Scientist: The target is aklanonic acid methyl ester cyclase DauD: MSAEENKALIRRFFEAIDHACKAGNADILDEFLAPDFVEHNPFPGIPPTRDGWKQAFMSFVAGAPGYHIVEDLIAEGDKVAGRITAYGKHEGDLFGIPATGKEIRMTGMAIWRIADGKIVEHWHETDQLGLLQQLGVIPALDQPE

The starting binder is: SRRKERLSQLHMIVRYALFRMKQDMLGAILEDDSLSEEEKDAKSAEVKALKKKLDAETDAEYAALIAQ

The two are predicted to dock like this:
Amino acid sequence: MSAEENKALIRRFFEAIDHACKAGNADILDEFLAPDFVEHNPFPGIPPTRDGWKQAFMSFVAGAPGYHIVEDLIAEGDKVAGRITAYGKHEGDLFGIPATGKEIRMTGMAIWRIADGKIVEHWHETDQLGLLQQLGVIPALDQPE
Amino acid sequence: SRRKERLSQLHMIVRYALFRMKQDMLGAILEDDSLSEEEKDAKSAEVKALKKKLDAETDAEYAALIAQ
């Protein structure tokens, strides 16, 4: 698939993610994630598999339902890199923290590898410190006056 | 209200710490190749139940402190 086709797949994946969030069901994501999908940066205690990824996703949906903005996508070969912002409202347990009702914003970067029209591998890093600061668990540090 | 803000923050810190402890313990269970799948499931259920119990105790202590 071309770089443009790979980027289009990732855009459709995030549309499906937001739909799955509204539906409360992650089964539609099997159209995008290969059965042998590997997560290289799983959260602790989460298997590095498609089912593990869906499990982690559903936990975020339960804690802070919302939507995603695809800020930038760059594709080369069989990989897409993306800069993503997630928005949600803290309405359930999130990272063990009881609902605060706060609007939250989580930024992140990811790389997806695509084969045979499906996502086969994923790497990601997210601004978890910033999220914990928004929730009031960790104080904001090094802020200029 | 400053007291209530501090108690709320402490409540969240303890809840976050309990979450981290649960995730680390589940990770260790998942990686333990000496355990059968049935043993992993049983140990994971025990960890989840322990965290649920400690969450409830922490929430009750917080509620009692706020009521003062």

Colleague: Every structure and outcome here comes from computational prediction, not from measurement.

Scientist: After the binder swaps M12I and F19Y, does it bind the target more or less avidly?

Colleague: More avidly, the predictions suggest, so this mutant becomes the current lead. Both swaps sit in the binder's first helix. M12 rests against target I97 and T100, whereas the branched I12 meets I97 and V137, plausibly a better hydrophobic match. Binder Y19 covers target F95 and G96, as phenylalanine does. Neither swap can take the credit alone.

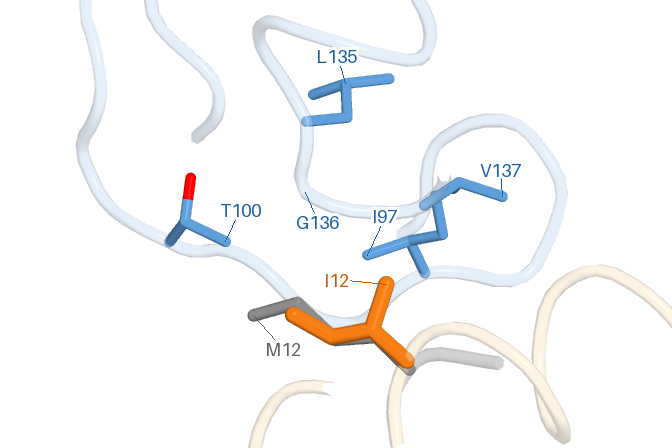
Binder M12I near target I97, T100 and V137, with the old side chain gray, the new one orange and target residues blue. The close-ups each come from a single predicted structure, whose polar contacts are dashed; the text counts only contacts that most of the models share.

Scientist: Does adding I13T and D33P damage binding?

Colleague: It does; predicted binding suffers. Binder I13, in the first helix, leans on target V137, which the smaller, more polar threonine only grazes. Binder Y16 also loses target I97. The binder's loop position 33 makes no lasting contact either way, so weaker hydrophobic packing at 13 is a likely cause.

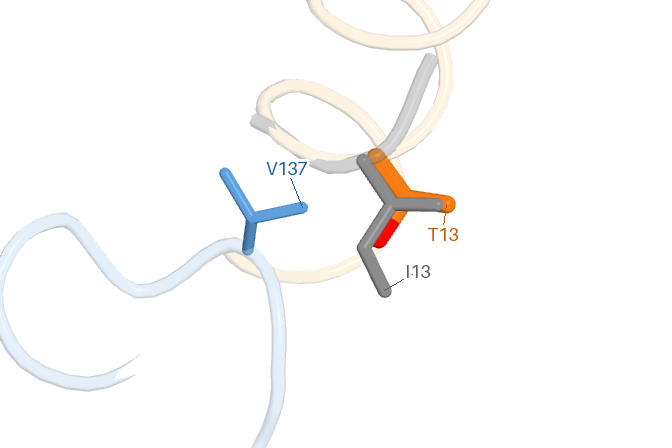
Binder I13T beside target V137.

Scientist: Is the I13M, D24S mutant an upgrade or a downgrade?

Colleague: A predicted downgrade. Methionine is hydrophobic but hardly reaches target V137, suggesting that isoleucine's shape matters too. Farther along the helix, binder D24 brushes target P44, and serine gives up that touch.

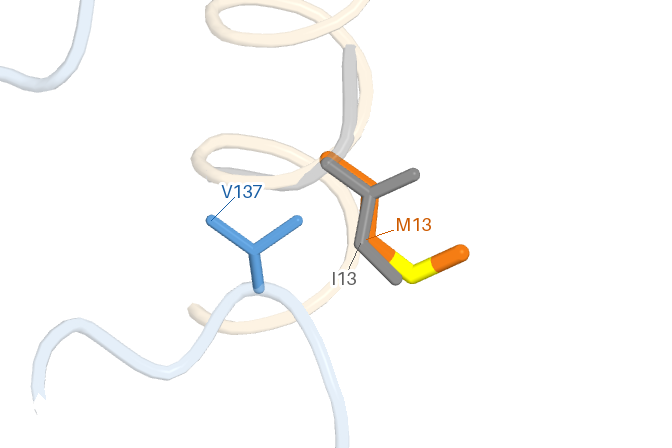
Binder I13M beside target V137.

Scientist: I need a binder at least as good as the current lead. Does Y16F, Y19D, D24S clear that bar?

Colleague: No, it is predicted to fall far short. In the lead, binder Y16 nestles among target F95, I97, L132 and V137, and binder Y19 covers target F95 and G96. The mutant cannot be placed reliably, so its contacts are unknown. Trading a ring for a charged aspartate beside target F95 could be costly, though the other swaps may contribute.

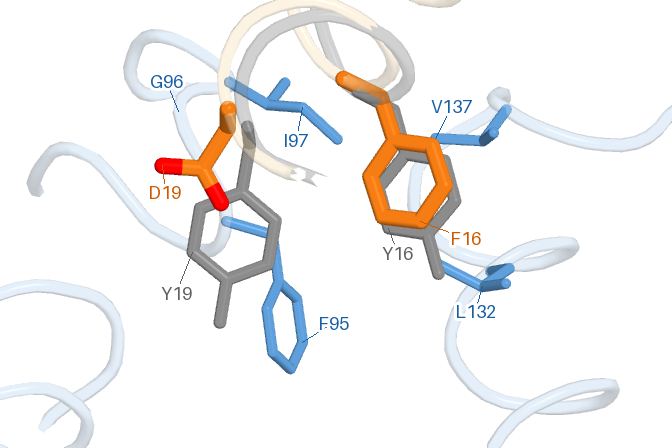
Binder Y16F and Y19D with target F95, G96, I97, L132 and V137.

Scientist: If the binder takes I12R, Y19L and D24K, does binding suffer?

Colleague: Yes, it is expected to suffer badly, and no dependable bound arrangement emerges. Arginine brings charge to a position facing the target's nonpolar I97 and V137, leucine removes the ring over target F95, and lysine reverses the charge near target P44. Any of these might contribute.

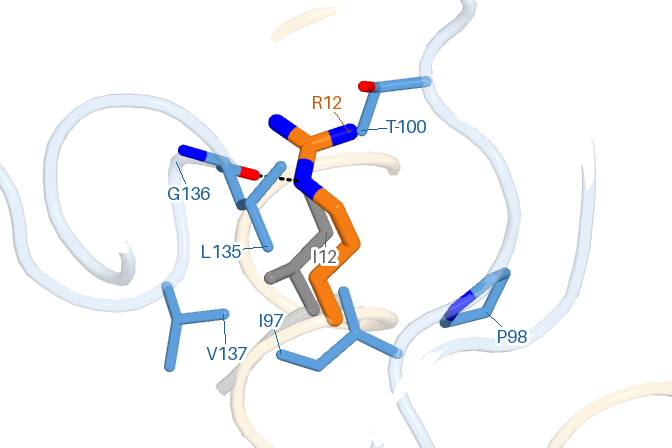
Binder I12R among target I97, P98, T100 and V137.

Scientist: For Q9A, I12V and Y19K, what is the direction of any change in binding?

Colleague: Steeply downward in the prediction, with the binder's placement uncertain. In the lead, first-helix Q9 hydrogen bonds to the backbone of target G136, which alanine's side chain cannot do. Valine offers target I97 and V137 less surface, and lysine replaces the ring at binder position 19. The losses may add up.

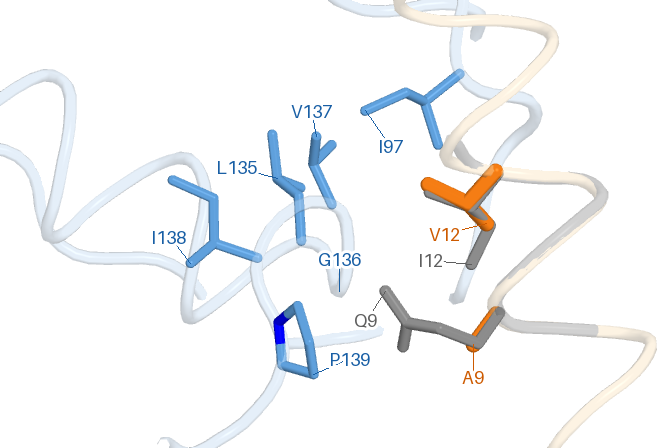
Binder I12V and Q9A, laid onto the earlier design's pose, near target I97, G136 and V137.

Scientist: With L30R and K51E, does the binder hold on more or less avidly?

Colleague: Less avidly, by the prediction. Binder L30, late in the first helix, rests on target P47. Arginine keeps that contact and adds a hydrogen bond to the backbone of target G45. In the binder's second helix, K51E removes only a faint touch on target G96. These contacts don't readily explain the decline.

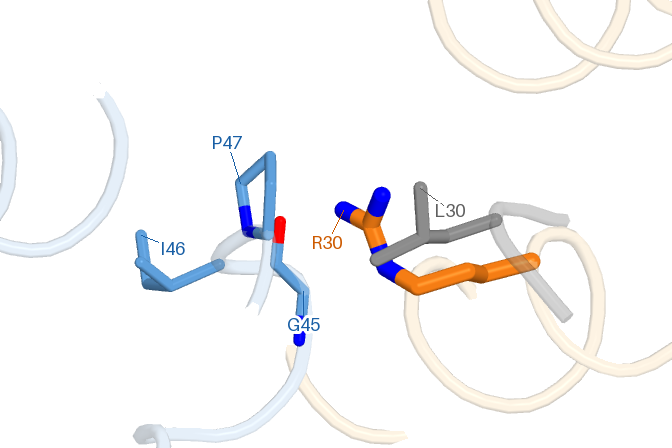
Binder L30R beside target G45, I46 and P47.

Scientist: Do I13T and Y19F together harm binding?

Colleague: They do; modelled binding weakens. Binder F19 still covers target F95 and G96, but binder T13 lets go of target V137, and binder Y16 again loses target I97. Position 13 is the likelier culprit, since the earlier mutants replacing its isoleucine also decline.

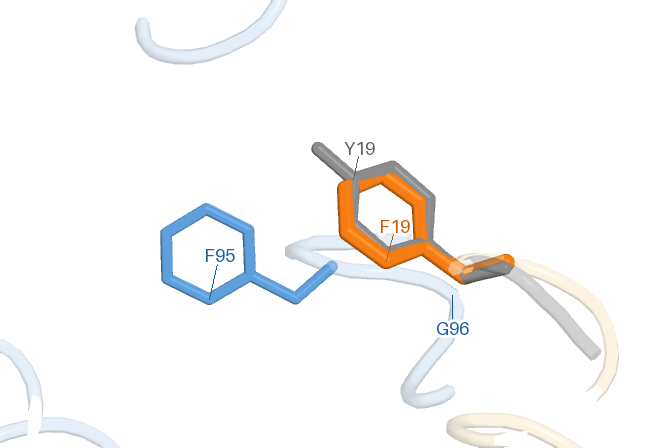
Binder Y19F with target F95 and G96.

Scientist: Is Q9N, Q23L, L26Q an upgrade or a downgrade?

Colleague: A large predicted downgrade. All three lie in the binder's first helix. The shorter N9 loses the hydrogen bond to target G136. Binder Q23 lies against target P44, hydrogen bonds to its backbone and makes a backbone-to-backbone bond with target G45; leucine keeps only the packing. L26Q drops a light touch on target G45, and binder L30 leaves target P47. The helix appears to loosen at both ends of the interface.

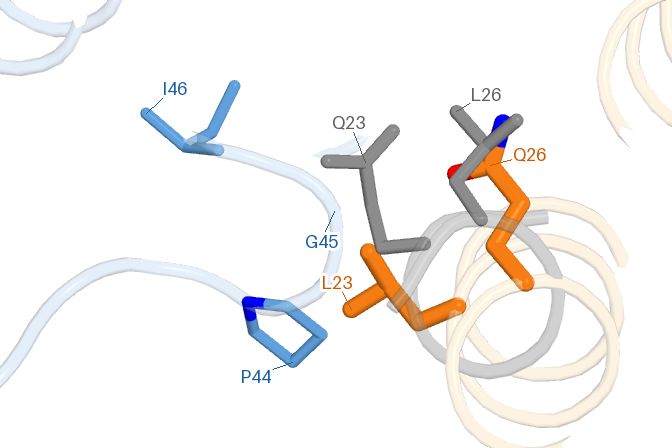
Binder Q23L and L26Q near target P44, G45 and I46.

Scientist: Does the Q23Y, L30M mutant at least match the current lead?

Colleague: No, its computed binding falls far below, and its position on the target is unresolved. Binder Q23 and L30 hold the target loop at P44 and P47 in the lead. A bulky tyrosine may fit poorly there, but its effect can't be separated from the methionine's.

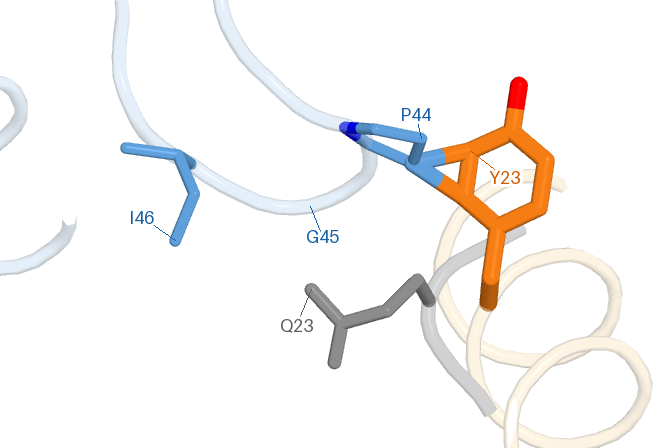
Binder Q23Y near target P44, G45 and I46.

Scientist: Would binding suffer with Y19L, Q23N and L30I?

Colleague: Yes, severely, according to the prediction. These swaps alter the binder residues that meet target F95, P44 and P47, respectively. With no trustworthy complex to inspect, I can only infer that a lost ring, a shorter amide and different branching together spoil the fit.

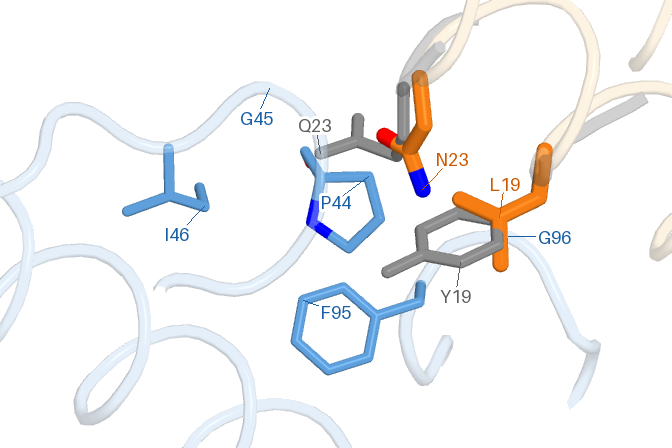
Binder Q23N and Y19L with target P44, G45, I46, F95 and G96.

Scientist: Which way, if any, does binding move with Y19L and Q23E?

Colleague: Sharply downward, as modelled, again without a reliable placement. Leucine lacks the flat face that binder Y19 presents to target F95 and G96. Glutamate is about glutamine's size, but its charged side chain cannot donate a hydrogen bond to the backbone of target P44. Either change could matter.

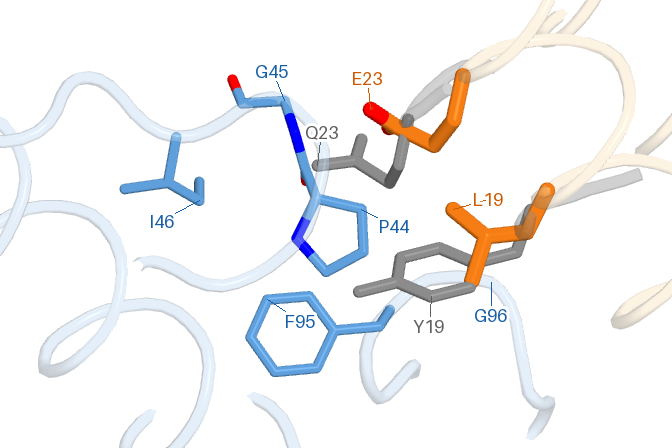
Binder Q23E and Y19L with target P44, G45, I46, F95 and G96.

Scientist: After H11Y and Y19F, is binding more or less avid?

Colleague: More avid, the prediction says, and this mutant becomes the current lead. Binder H11, in the first helix, has no stable partner, whereas tyrosine lies against target P98, and aromatic rings often pair well with proline. Binder F19 keeps target F95 and G96 and adds target F43. Y19F also appears in a weaker mutant alongside I13T, so Y11 may be the helpful part, but neither swap is tested alone.

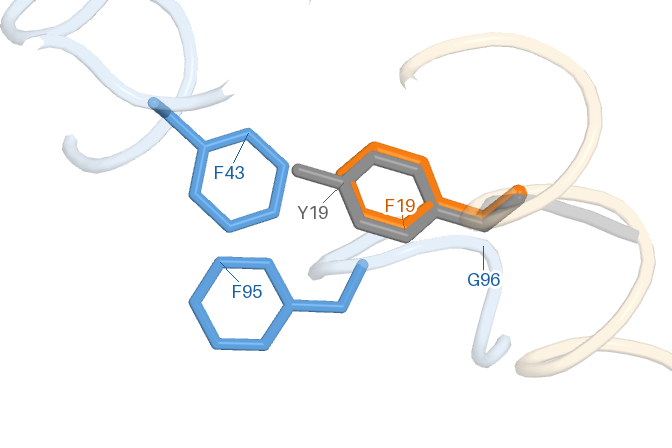
Binder Y19F with target F43, F95 and G96.

Scientist: Do S8Y and K48E damage this lead's binding?

Colleague: They don't; predicted binding is about the same, and the lead stays. In the first helix, binder Y8 skims target T100, where serine has no lasting contact. Position 48, in the second helix, stays uninvolved. Binder I12 gains target G136, while binder Y16 loses target I97 and binder Q23 loses its hydrogen bonds to target P44 and G45. Gains and losses may cancel.

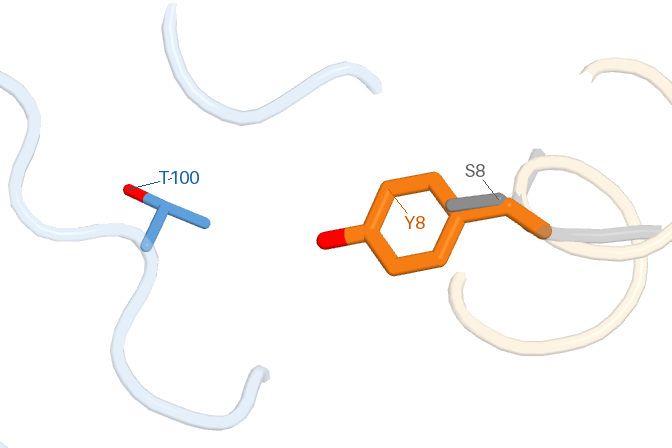
Binder S8Y beside target T100.

Scientist: Is L30K, D33P, K51Y a step up or a step down?

Colleague: A big step down in predicted binding. Binder L30 sits against target P47, but lysine only glances off target G45 and P47. Binder P33 makes no lasting contact, and Y51 loses the slight touch on target G96. Poorer packing at 30 may contribute, as might proline's constraint on the binder's loop.

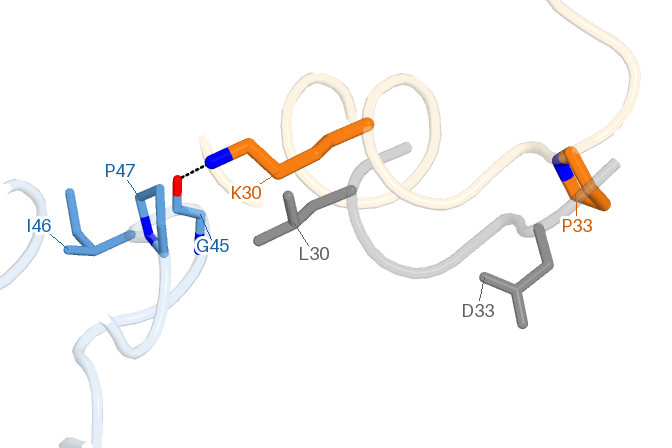
Binder L30K and D33P with target G45, I46 and P47.

Scientist: Does S8Y, L10E, E38A clear the bar set by the current lead?

Colleague: Yes, it is predicted to surpass it, and it takes over as lead. Binder Y8 again only skims target T100, while positions 10 and 38, in the first and second helices, have no steady target partner before or after. Elsewhere, binder Q9 regains its hydrogen bond to the backbone of target G136, binder I12 reaches that same glycine, and binder L30 adds target G45. Binder R15 and Y16 lose packing against target G96 and I97, respectively, and binder Q23 loses its hydrogen bond to target P44. The benefit may be indirect, and the contacts don't reveal which swap supplies it.

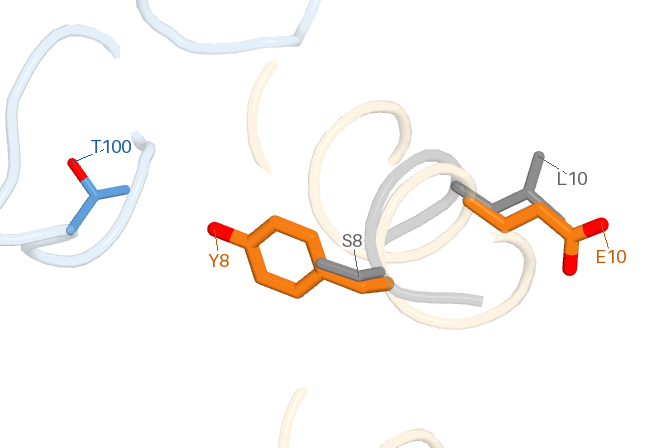
Binder S8Y and L10E with target T100.

Scientist: If I12V and Y16L go into that lead, does binding suffer?

Colleague: Yes, computed binding suffers greatly. Binder V12 keeps target I97 and V137 but loses G136. Binder L16 meets target I97 and L132, giving up tyrosine's contacts with F95 and V137. Binder Q9 and L30 also release target G136 and G45, although binder Y8 now rests on target G136 and hydrogen bonds to the backbone of target L135. The smaller side chains probably underfill this hydrophobic patch.

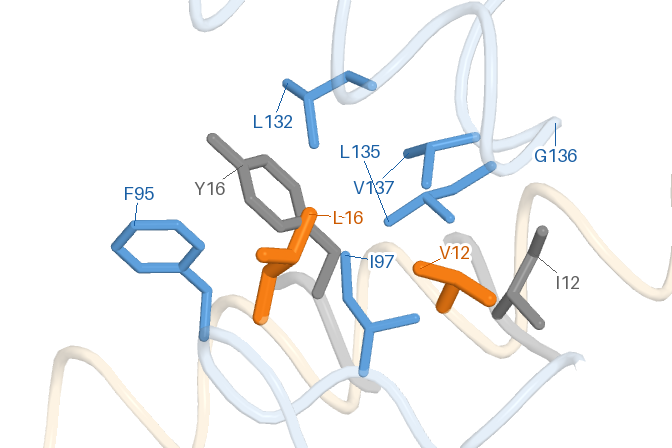
Binder Y16L and I12V among target F95, I97, L132, L135, G136 and V137.

Scientist: Which design comes out best overall?

Colleague: The one carrying S8Y, L10E, H11Y, M12I and E38A, with position 19 back to phenylalanine. It is predicted to bind far better than the start, with a confidently modelled interface. Its sequence is: SRRKERLYQEYIIVRYALFRMKQDMLGAILEDDSLSEAEKDAKSAEVKALKKKLDAETDAEYAALIAQ

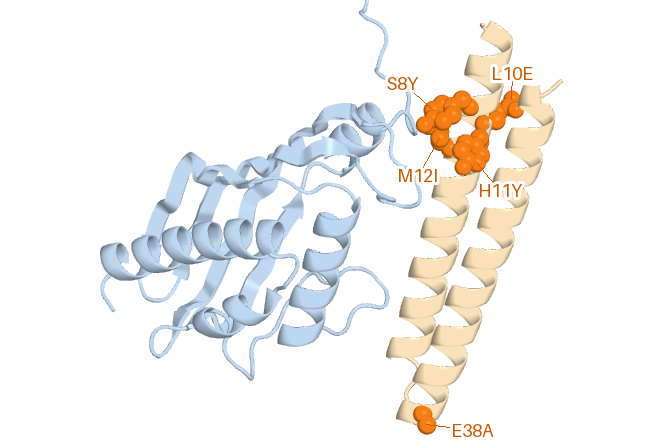
The final complex, with the target pale blue, the binder pale orange and side chains that differ from the start as orange spheres.

Scientist: What does this target want from a binder?

Colleague: The predictions favor a single helix laid across a mostly nonpolar, loop-rich surface. At its center, binder I12 and Y16 supply hydrophobic bulk against target F95, I97, L132 and V137, and neighboring binder I13 seems best retained. Aromatic rings appear to suit binder position 19, over target F95 and G96, and position 11, against target P98. Around these, binder R15 forms a salt bridge with target D93 and hydrogen bonds to the backbone of target G96, while binder Q9 bonds to that of target G136. Farther along, glutamine at binder position 23 and leucine at 30 hold the target loop from P44 to P47.

The predictions disfavor mutants that shrink binder positions 12 and 16, lose the ring at 19, replace I13 or Q23, or put positive charge at 12 or 30. Every mutant combines swaps, so these preferences remain inferences.